Client: The target is a response regulator transcription factor from Myroides: MPIHLSICESDSHFKNLIIESIKHTLNFDILDTYSNGYELVNRINYRQNNFLLIDIFTPIITGLEAIKILRKKNNNTPIITYSHVYQEDIHQTLVGYDQVYYCQKNCNAIFAILLAQLNGHEATYEQHIAEWKKSKMTYSTSNNTTLQSIYKLTFLELQIINYACQGLTNHEIGTIIHLSGRTVESHIKKLTEKFQVKNKIQLIAYCVEQNLHHYK

The starting minibinder is: METPRERYERTSREEEEALATAVAELKREGSAPLGDMSPEQLRALNAAIDAYEDYWIAKQLLRASQ

Structure prediction before any mutation:
């Protein structure tokens, strides 16, 4: 009997990667796909899904907000939800819900957790989340060094990003973290070079999109 | 030196090709459980996963360059 899945994912490339990987395996069936959290919460039917796969970061209504809405409506379908970067505030929010599993946006991680939960191997999820949390800004265990460089941010860099996204000047940031405004400016310049953006404003825009501004 | 637009276009094309290769490998032996893939099937799938990550990074860098 097939395992029924529905997917909420705005990136057609990642959606296709998941679907094509599943399509060529036995025992899985994709019931529905949604491109954002609004579609998910308004169109999900009462058909029994065994799991929902939900990207945290979708337009209109985020996947995170969609999960909150589904649970408030007593939809208790198990959920695997994912993001590129581990975020502690997201994780802590999700801990408050039963059968919601937070993992790295990587098909191997998603499928490993899916299979482990279907087979009752509860320790697999605990191990994944512990290892991902420890690595924090590392996306992948693959040999892609460019990806690791882009998302391997120090705690100081994350603090600077968070305050910059709140609209603070370099001087104001420096006052809070006990560095000079000139030193903060130097860190921001290195960050703009690391992310290949032109200036502080573009750095902020990039980081807000990736939800890096929520790190404290 | 490759521009953000050029990088985005290249990685998008490479991701599509890697996925097509992975699909072809998955079809060679018919349907198989995820845990029973051959080493060749796993290698192709992992290459497609890596190509997607490169594409996603290029997409973010392009958006940031605007």
């Amino acid at each position: 009997m097939p395992i029924h899945l529905s997917i909420c994912e705005s990136d057609s490339h990642f959606k296709n990667l998941i679907i094509e990987s599943i399509k060529h395996t036995l025992n899985f069936d994709i019931l529905d796909t949604y491109s954002n959290g609004y579609e998910l919460v308004n169109r999900i039917n009462y058909r029994q899904n065994n799991f929902l796969l939900i990207d945290i970061f979708t337009p209109i209504i985020t996947g995170l907000e969609a999960i909150k809405i589904l649970r408030k409506k007593n939809n208790n379908t198990p959920i695997i939800t994912y993001s590129h970067v581990y975020q502690e505030d997201i994780h802590q929010t999700l801990v408050g819900y039963d059968q919601v599993y937070y993992c790295q946006k990587n098909c191997n991680a998603i499928f490993a957790i899916l299979l482990a939960q279907l087979n009752g191997h509860e320790a697999t999820y605990e191990q994944h989340i512990a290892e991902w949390k420890k690595s924090k800004m590392t996306y992948s265990t693959s040999n892609n060094t460019t990806l690791q460089s882009i998302y391997k941010l120090t705690f100081l860099e994350l603090q600077i990003i968070n305050y910059a996204c709140q609209g603070l000047t370099n001087h104001e940031i420096g006052t809070i973290i006990h560095l000079s405004g000139r030193t903060v400016e130097s860190h921001i310049k290195k960050l703009t070079e690391k992310f290949q953006v032109k200036n502080k404003i573009q750095l902020i825009a990039y980081c807000v999109e990736q939800n890096l501004h929520h790190y404290k | 030196m490759e521009t953000p637009r050029e990088r985005y276009e290249r990685t998008s094309r490479e991701e599509e090709e890697a996925l097509a290769t992975a699909v072809a490998e998955l079809k060679r032996e018919g349907s198989a459980p995820l845990g029973d893939m051959s080493p060749e099937q796993l290698r192709a799938l992992n290459a497609a996963i890596d190509a997607y990550e490169d594409y996603w990074i290029a997409k973010q860098l392009l958006r940031a360059s605007q």

All structures and outcomes here are predictions, with no experimental testing behind them.

What does L to Y at position 19 of the binder do?

Consultant: It brings a large predicted loss. L19, in the first helix, rests against the target's N16, L17 and E20. Tyrosine misses E20, the binder shifts, and its Y52 leaves target L17. The ring may be too bulky here.

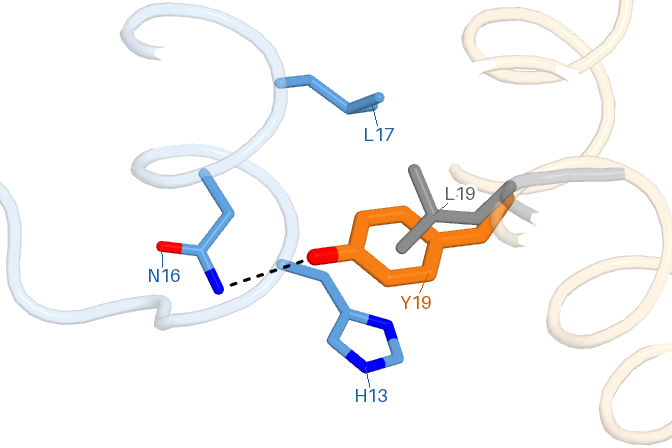
L to Y at position 19, overlaid, with the old side chain gray, the new one orange and target H13, N16 and L17 blue. In every panel, a dashed line is a polar contact in that particular model; the discussion ignores those that don't recur across predictions.

Client: And Y to Q at position 55?

Consultant: Another large predicted loss. Y55, in the second helix, lies against target H13. With glutamine, the binder cannot be placed reliably, so its new contacts are unknown.

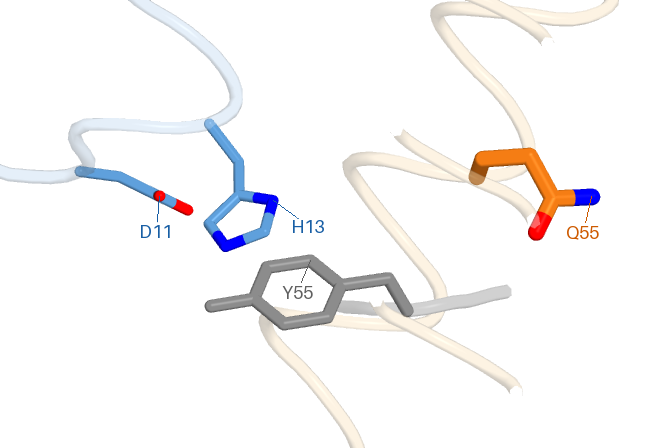
Y to Q at position 55, laid onto the earlier pose beside target D11 and H13.

Client: What about L to N at position 34?

Consultant: The predicted loss is large. From the binder's loop, L34 reaches a mostly hydrophobic target patch of T25, F28, F111 and L115. Asparagine makes no lasting contact and the binder moves, probably because a polar amide suits that surface poorly.

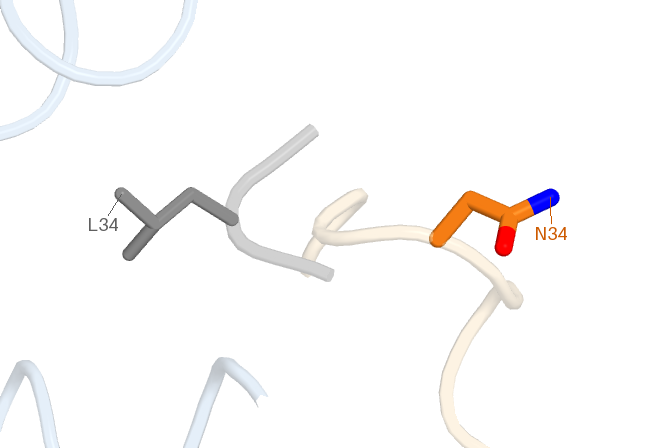
L to N at position 34, with the old binder laid onto the new pose.

Client: How does E to R at position 53 fare?

Consultant: It suffers a large predicted loss. E53, in the second helix, only grazes target H84 and K105, yet arginine leaves the binder's placement uncertain. A positive charge near K105 may be unfavorable.

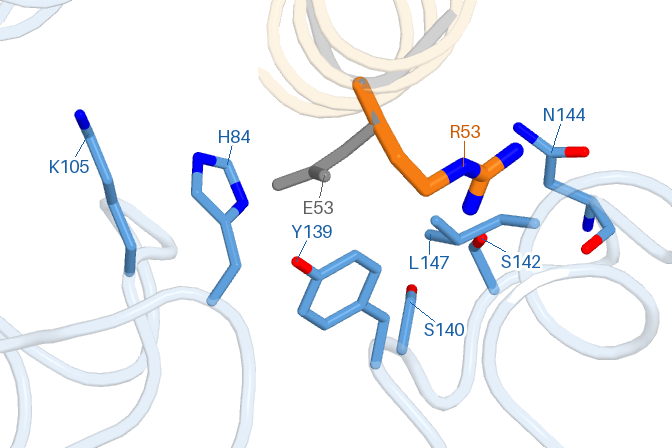
E to R at position 53, laid onto the earlier pose near target H84, K105 and Y139.

Client: And E to K at position 53?

Consultant: A predicted loss, though milder than with arginine. Lysine brushes target N106 instead of H84 and K105, the binder shifts, and its Y52 loses target L17. Both candidates suggest that positive charge is unwelcome here.

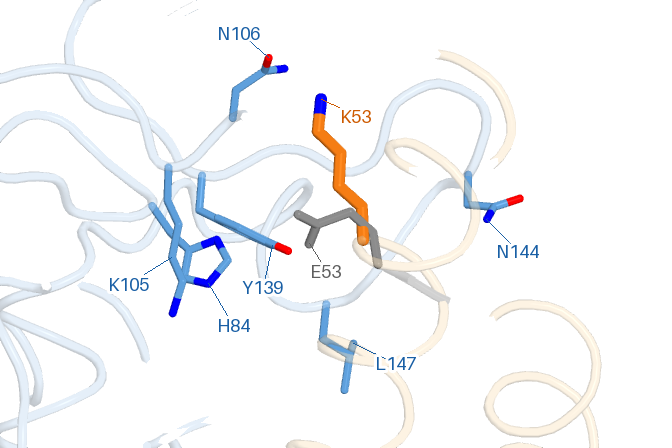
E to K at position 53, near target H84, K105 and N106.

Client: What happens with S to P at position 31?

Consultant: This is a predicted gain, and the candidate replaces the start as the incumbent. Both residues touch target L26, so that contact doesn't explain it. The binder repositions, and proline may stiffen its loop in a useful shape.

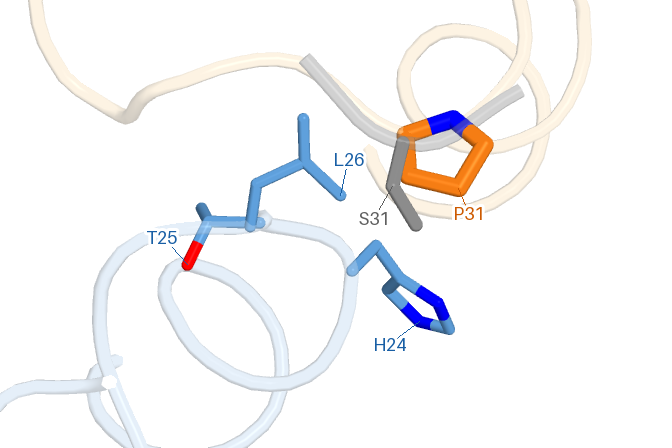
S to P at position 31, beside target H24, T25 and L26.

Client: Suppose that incumbent takes P to G at position 33, L to N at position 34 and W to F at position 56?

Consultant: Together they give a large predicted loss. Position 33 loses its light touch on target L26 and N27. Position 34 gives up the hydrophobic patch and a backbone hydrogen bond to target N27. F56 still meets target H84, but lacks tryptophan's hydrogen bond to it and its reach to Q166 and L212. The binder moves, and its A32 loses a backbone hydrogen bond with target L26. Asparagine at 34 is costly alone, but the other mutations' shares are unknown.

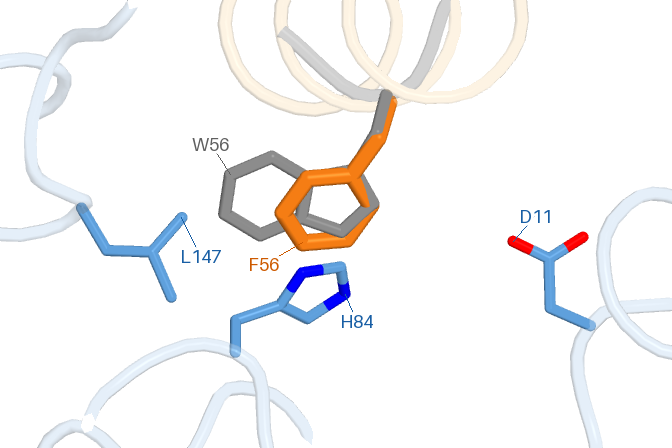
W to F at position 56, overlaid near target D11, H84 and L147.

Client: What does Y to Q at position 55 do with P31 in place?

Consultant: Again the prediction is a large loss. Glutamine keeps the contact with target H13, but the binder shifts and its L34 loses target T25. An aromatic ring probably supports that histidine better than a flexible amide does.

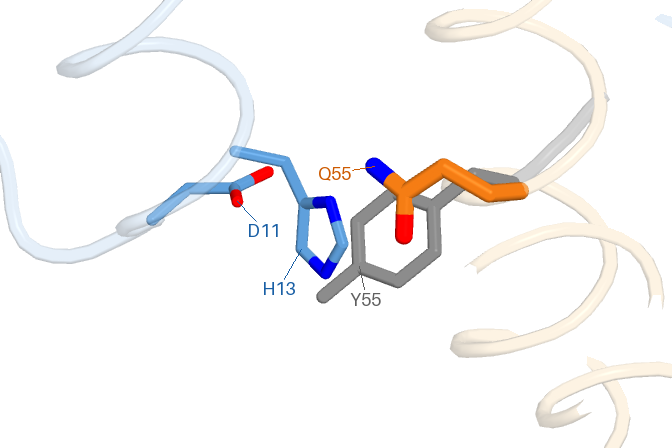
Y to Q at position 55, overlaid beside target D11 and H13.

Client: And L to G at position 19?

Consultant: That produces a large predicted loss. Glycine has no side chain to cover target N16, L17 and E20, and may also loosen the helix. Binder V23 loses target H24, and new contacts elsewhere, with target S21, L17 and N108, apparently don't compensate.

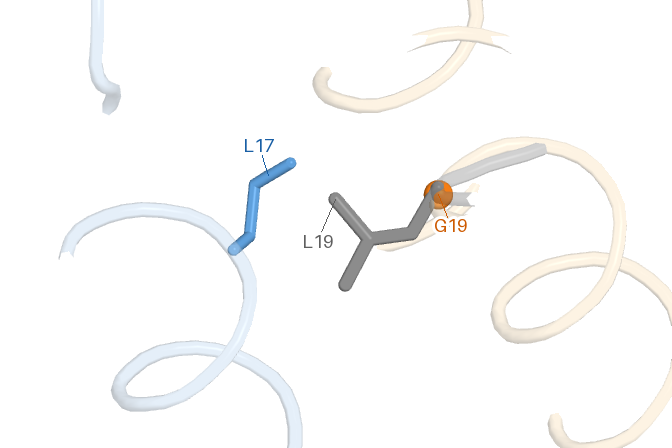
L to G at position 19, overlaid beside target L17.

Client: How about L to W at position 26 of the binder?

Consultant: A predicted gain makes this the incumbent, carrying P31 and W26. Leucine touches only target H24, whereas tryptophan spans E20, S21 and H24. Its broad ring covers more of that target helix, which seems to outweigh binder V23 losing H24.

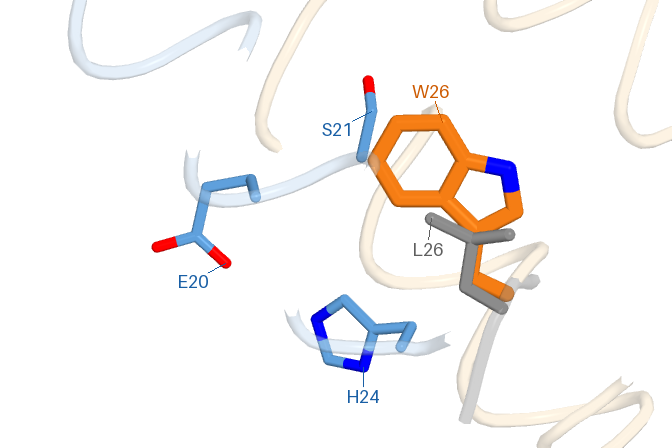
L to W at position 26, beside target E20, S21 and H24.

Client: What comes of I to L at position 57?

Consultant: Essentially no predicted change, so the incumbent stays. This second-helix position keeps target V208 and trades L212 for A205 and E209, while binder L61 picks up target I201. Either hydrophobic shape appears to serve.

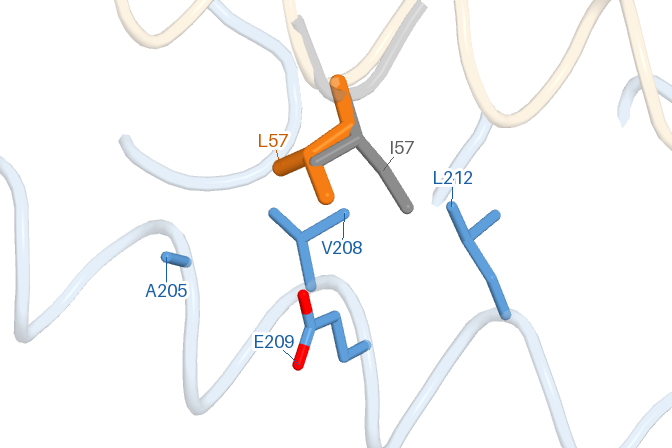
I to L at position 57, near target A205, V208, E209 and L212.

Client: And L to K at position 61?

Consultant: The candidate shows a large predicted loss. L61 sits against target A205, while lysine finds no stable partner. The binder shifts, separating its I57 from target V208 and its A64 from target I201, and breaking its K59 salt bridge to target D11. A charge likely suits this nonpolar surface poorly.

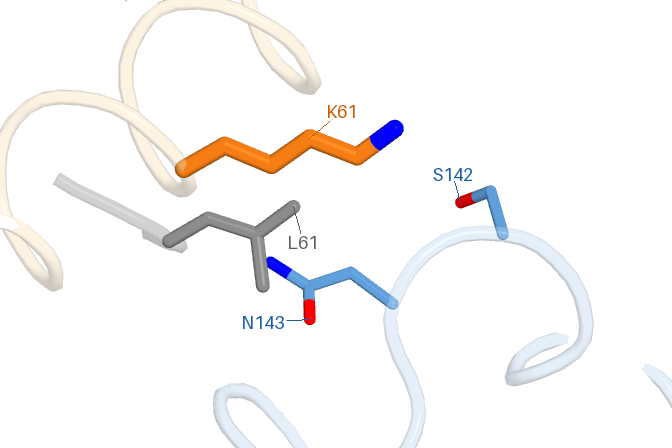
L to K at position 61, overlaid near target S142 and N143.

Client: What does L to Y at position 19 do in the present incumbent?

Consultant: It gives a predicted loss. This time tyrosine keeps target N16, L17 and E20, but binder S12, K27 and K59 lose their links to target H13, H24 and D11, respectively. Binder A32 and A48 gain contacts, yet accommodating the ring seems to cost more than it returns.

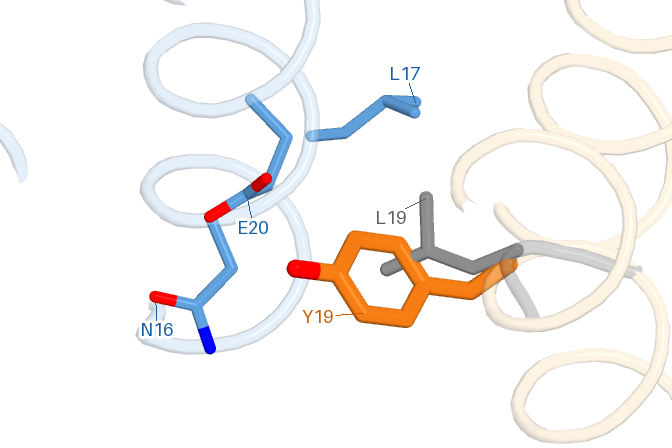
L to Y at position 19, overlaid beside target N16, L17 and E20.

Client: And Y to N at position 52?

Consultant: The prediction is about level, and the incumbent keeps Y52. Tyrosine hydrogen-bonds to target D11 and lies against H13, F14 and H84, while asparagine touches L17 instead. Binder S12 and A64 also lose contacts. New hydrogen bonds, from binder Y55 to target D11 and binder E53 to target N106, may make up the difference.

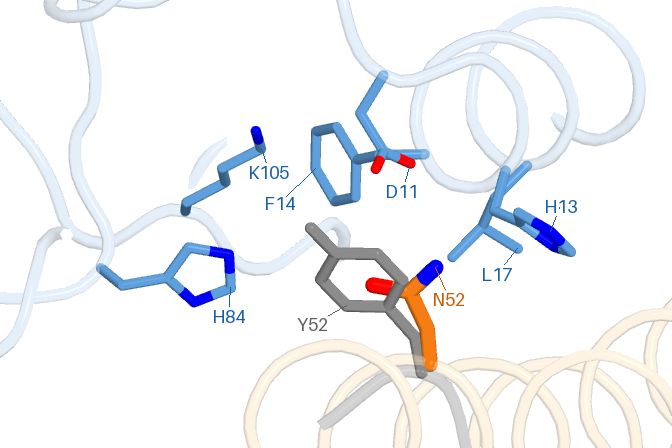
Y to N at position 52, near target D11, H13, F14, L17 and H84.

Client: What about E to F at position 15, K to E at position 27 and R to A at position 63?

Consultant: The combination yields a predicted gain and becomes the incumbent. F15 keeps glutamate's contact with target H13 and adds L17, plausibly extending the hydrophobic cover. E27 only skims target H24, where lysine rests against it, and A63 gives up a faint contact with target G167. The hydrogen bond to target D11 passes from binder Y52 to Y55. No single mutation can take the credit.

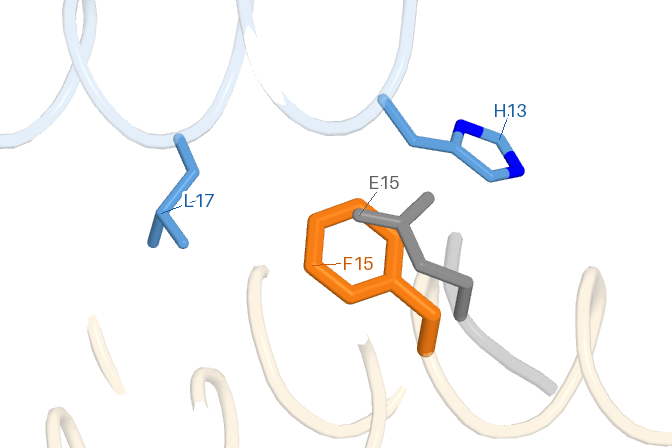
E to F at position 15, beside target H13 and L17.

Client: And L to I at position 19, W to H at position 26 and W to Y at position 56?

Consultant: A large loss is predicted. I19 retains leucine's partners, but H26 holds only target H24, dropping E20 and S21. Y56 still touches target H84 and Q166, with its hydrogen bond moving from H84 to the Q166 backbone. Binder Y55 loses its bond to target D11. The smaller ring at 26 may contribute, but the effects can't be separated.

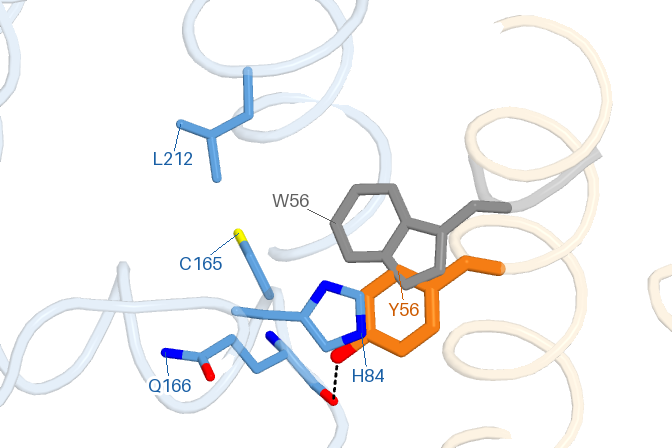
W to Y at position 56, near target H84, C165, Q166 and L212.

Client: How does A to I at position 64 compare?

Consultant: It is predicted to make little difference, so the incumbent stands. Alanine lies just within reach of target I201 and I204. With isoleucine the binder shifts and no persistent contact forms there, suggesting a peripheral position.

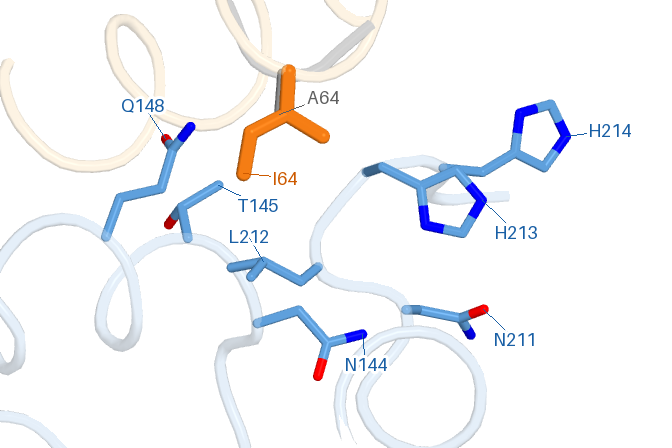
A to I at position 64, overlaid near target N144, T145, Q148 and L212.

Client: Which candidate is best overall?

Consultant: The one carrying F15, W26, E27, P31 and A63, a large predicted gain over the start: METPRERYERTSREFEEALATAVAEWEREGPAPLGDMSPEQLRALNAAIDAYEDYWIAKQLLAASQ

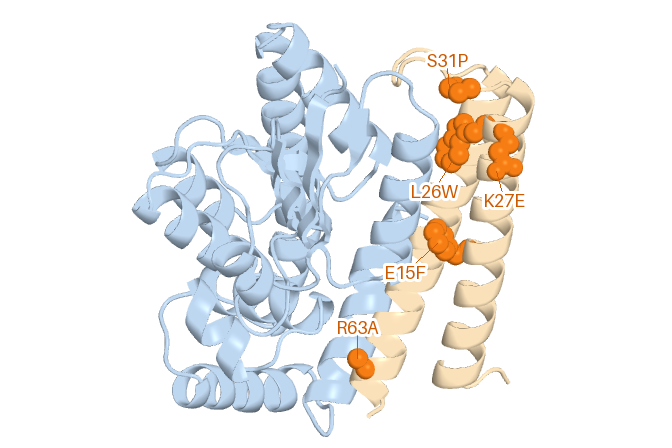
The final complex, with the target pale blue, the binder pale orange and side chains that differ from the start as orange spheres.

Client: What does this target want from a binder?

Consultant: The predictions favor nonpolar cover along the target helix from H13 to H24. On the binder, that means leucine at 19 and a broad tryptophan at 26, with F15 supported only as part of a combination. In the binder's loop, they favor proline at 31 and leucine at 34, reaching the target patch around F28, F111 and L115.

In the second helix, they favor aromatic Y55 against target H13 and hydrophobic L61 against target A205. Binder Y55 and K59 make polar links to target D11, and W56 hydrogen-bonds to target H84, though its own contribution is never isolated. Positions 52, 57 and 64 tolerate the replacements tried.

The predictions argue against glycine or tyrosine at 19, polar amides at 34 or 55, and positive charge at 53 or 61.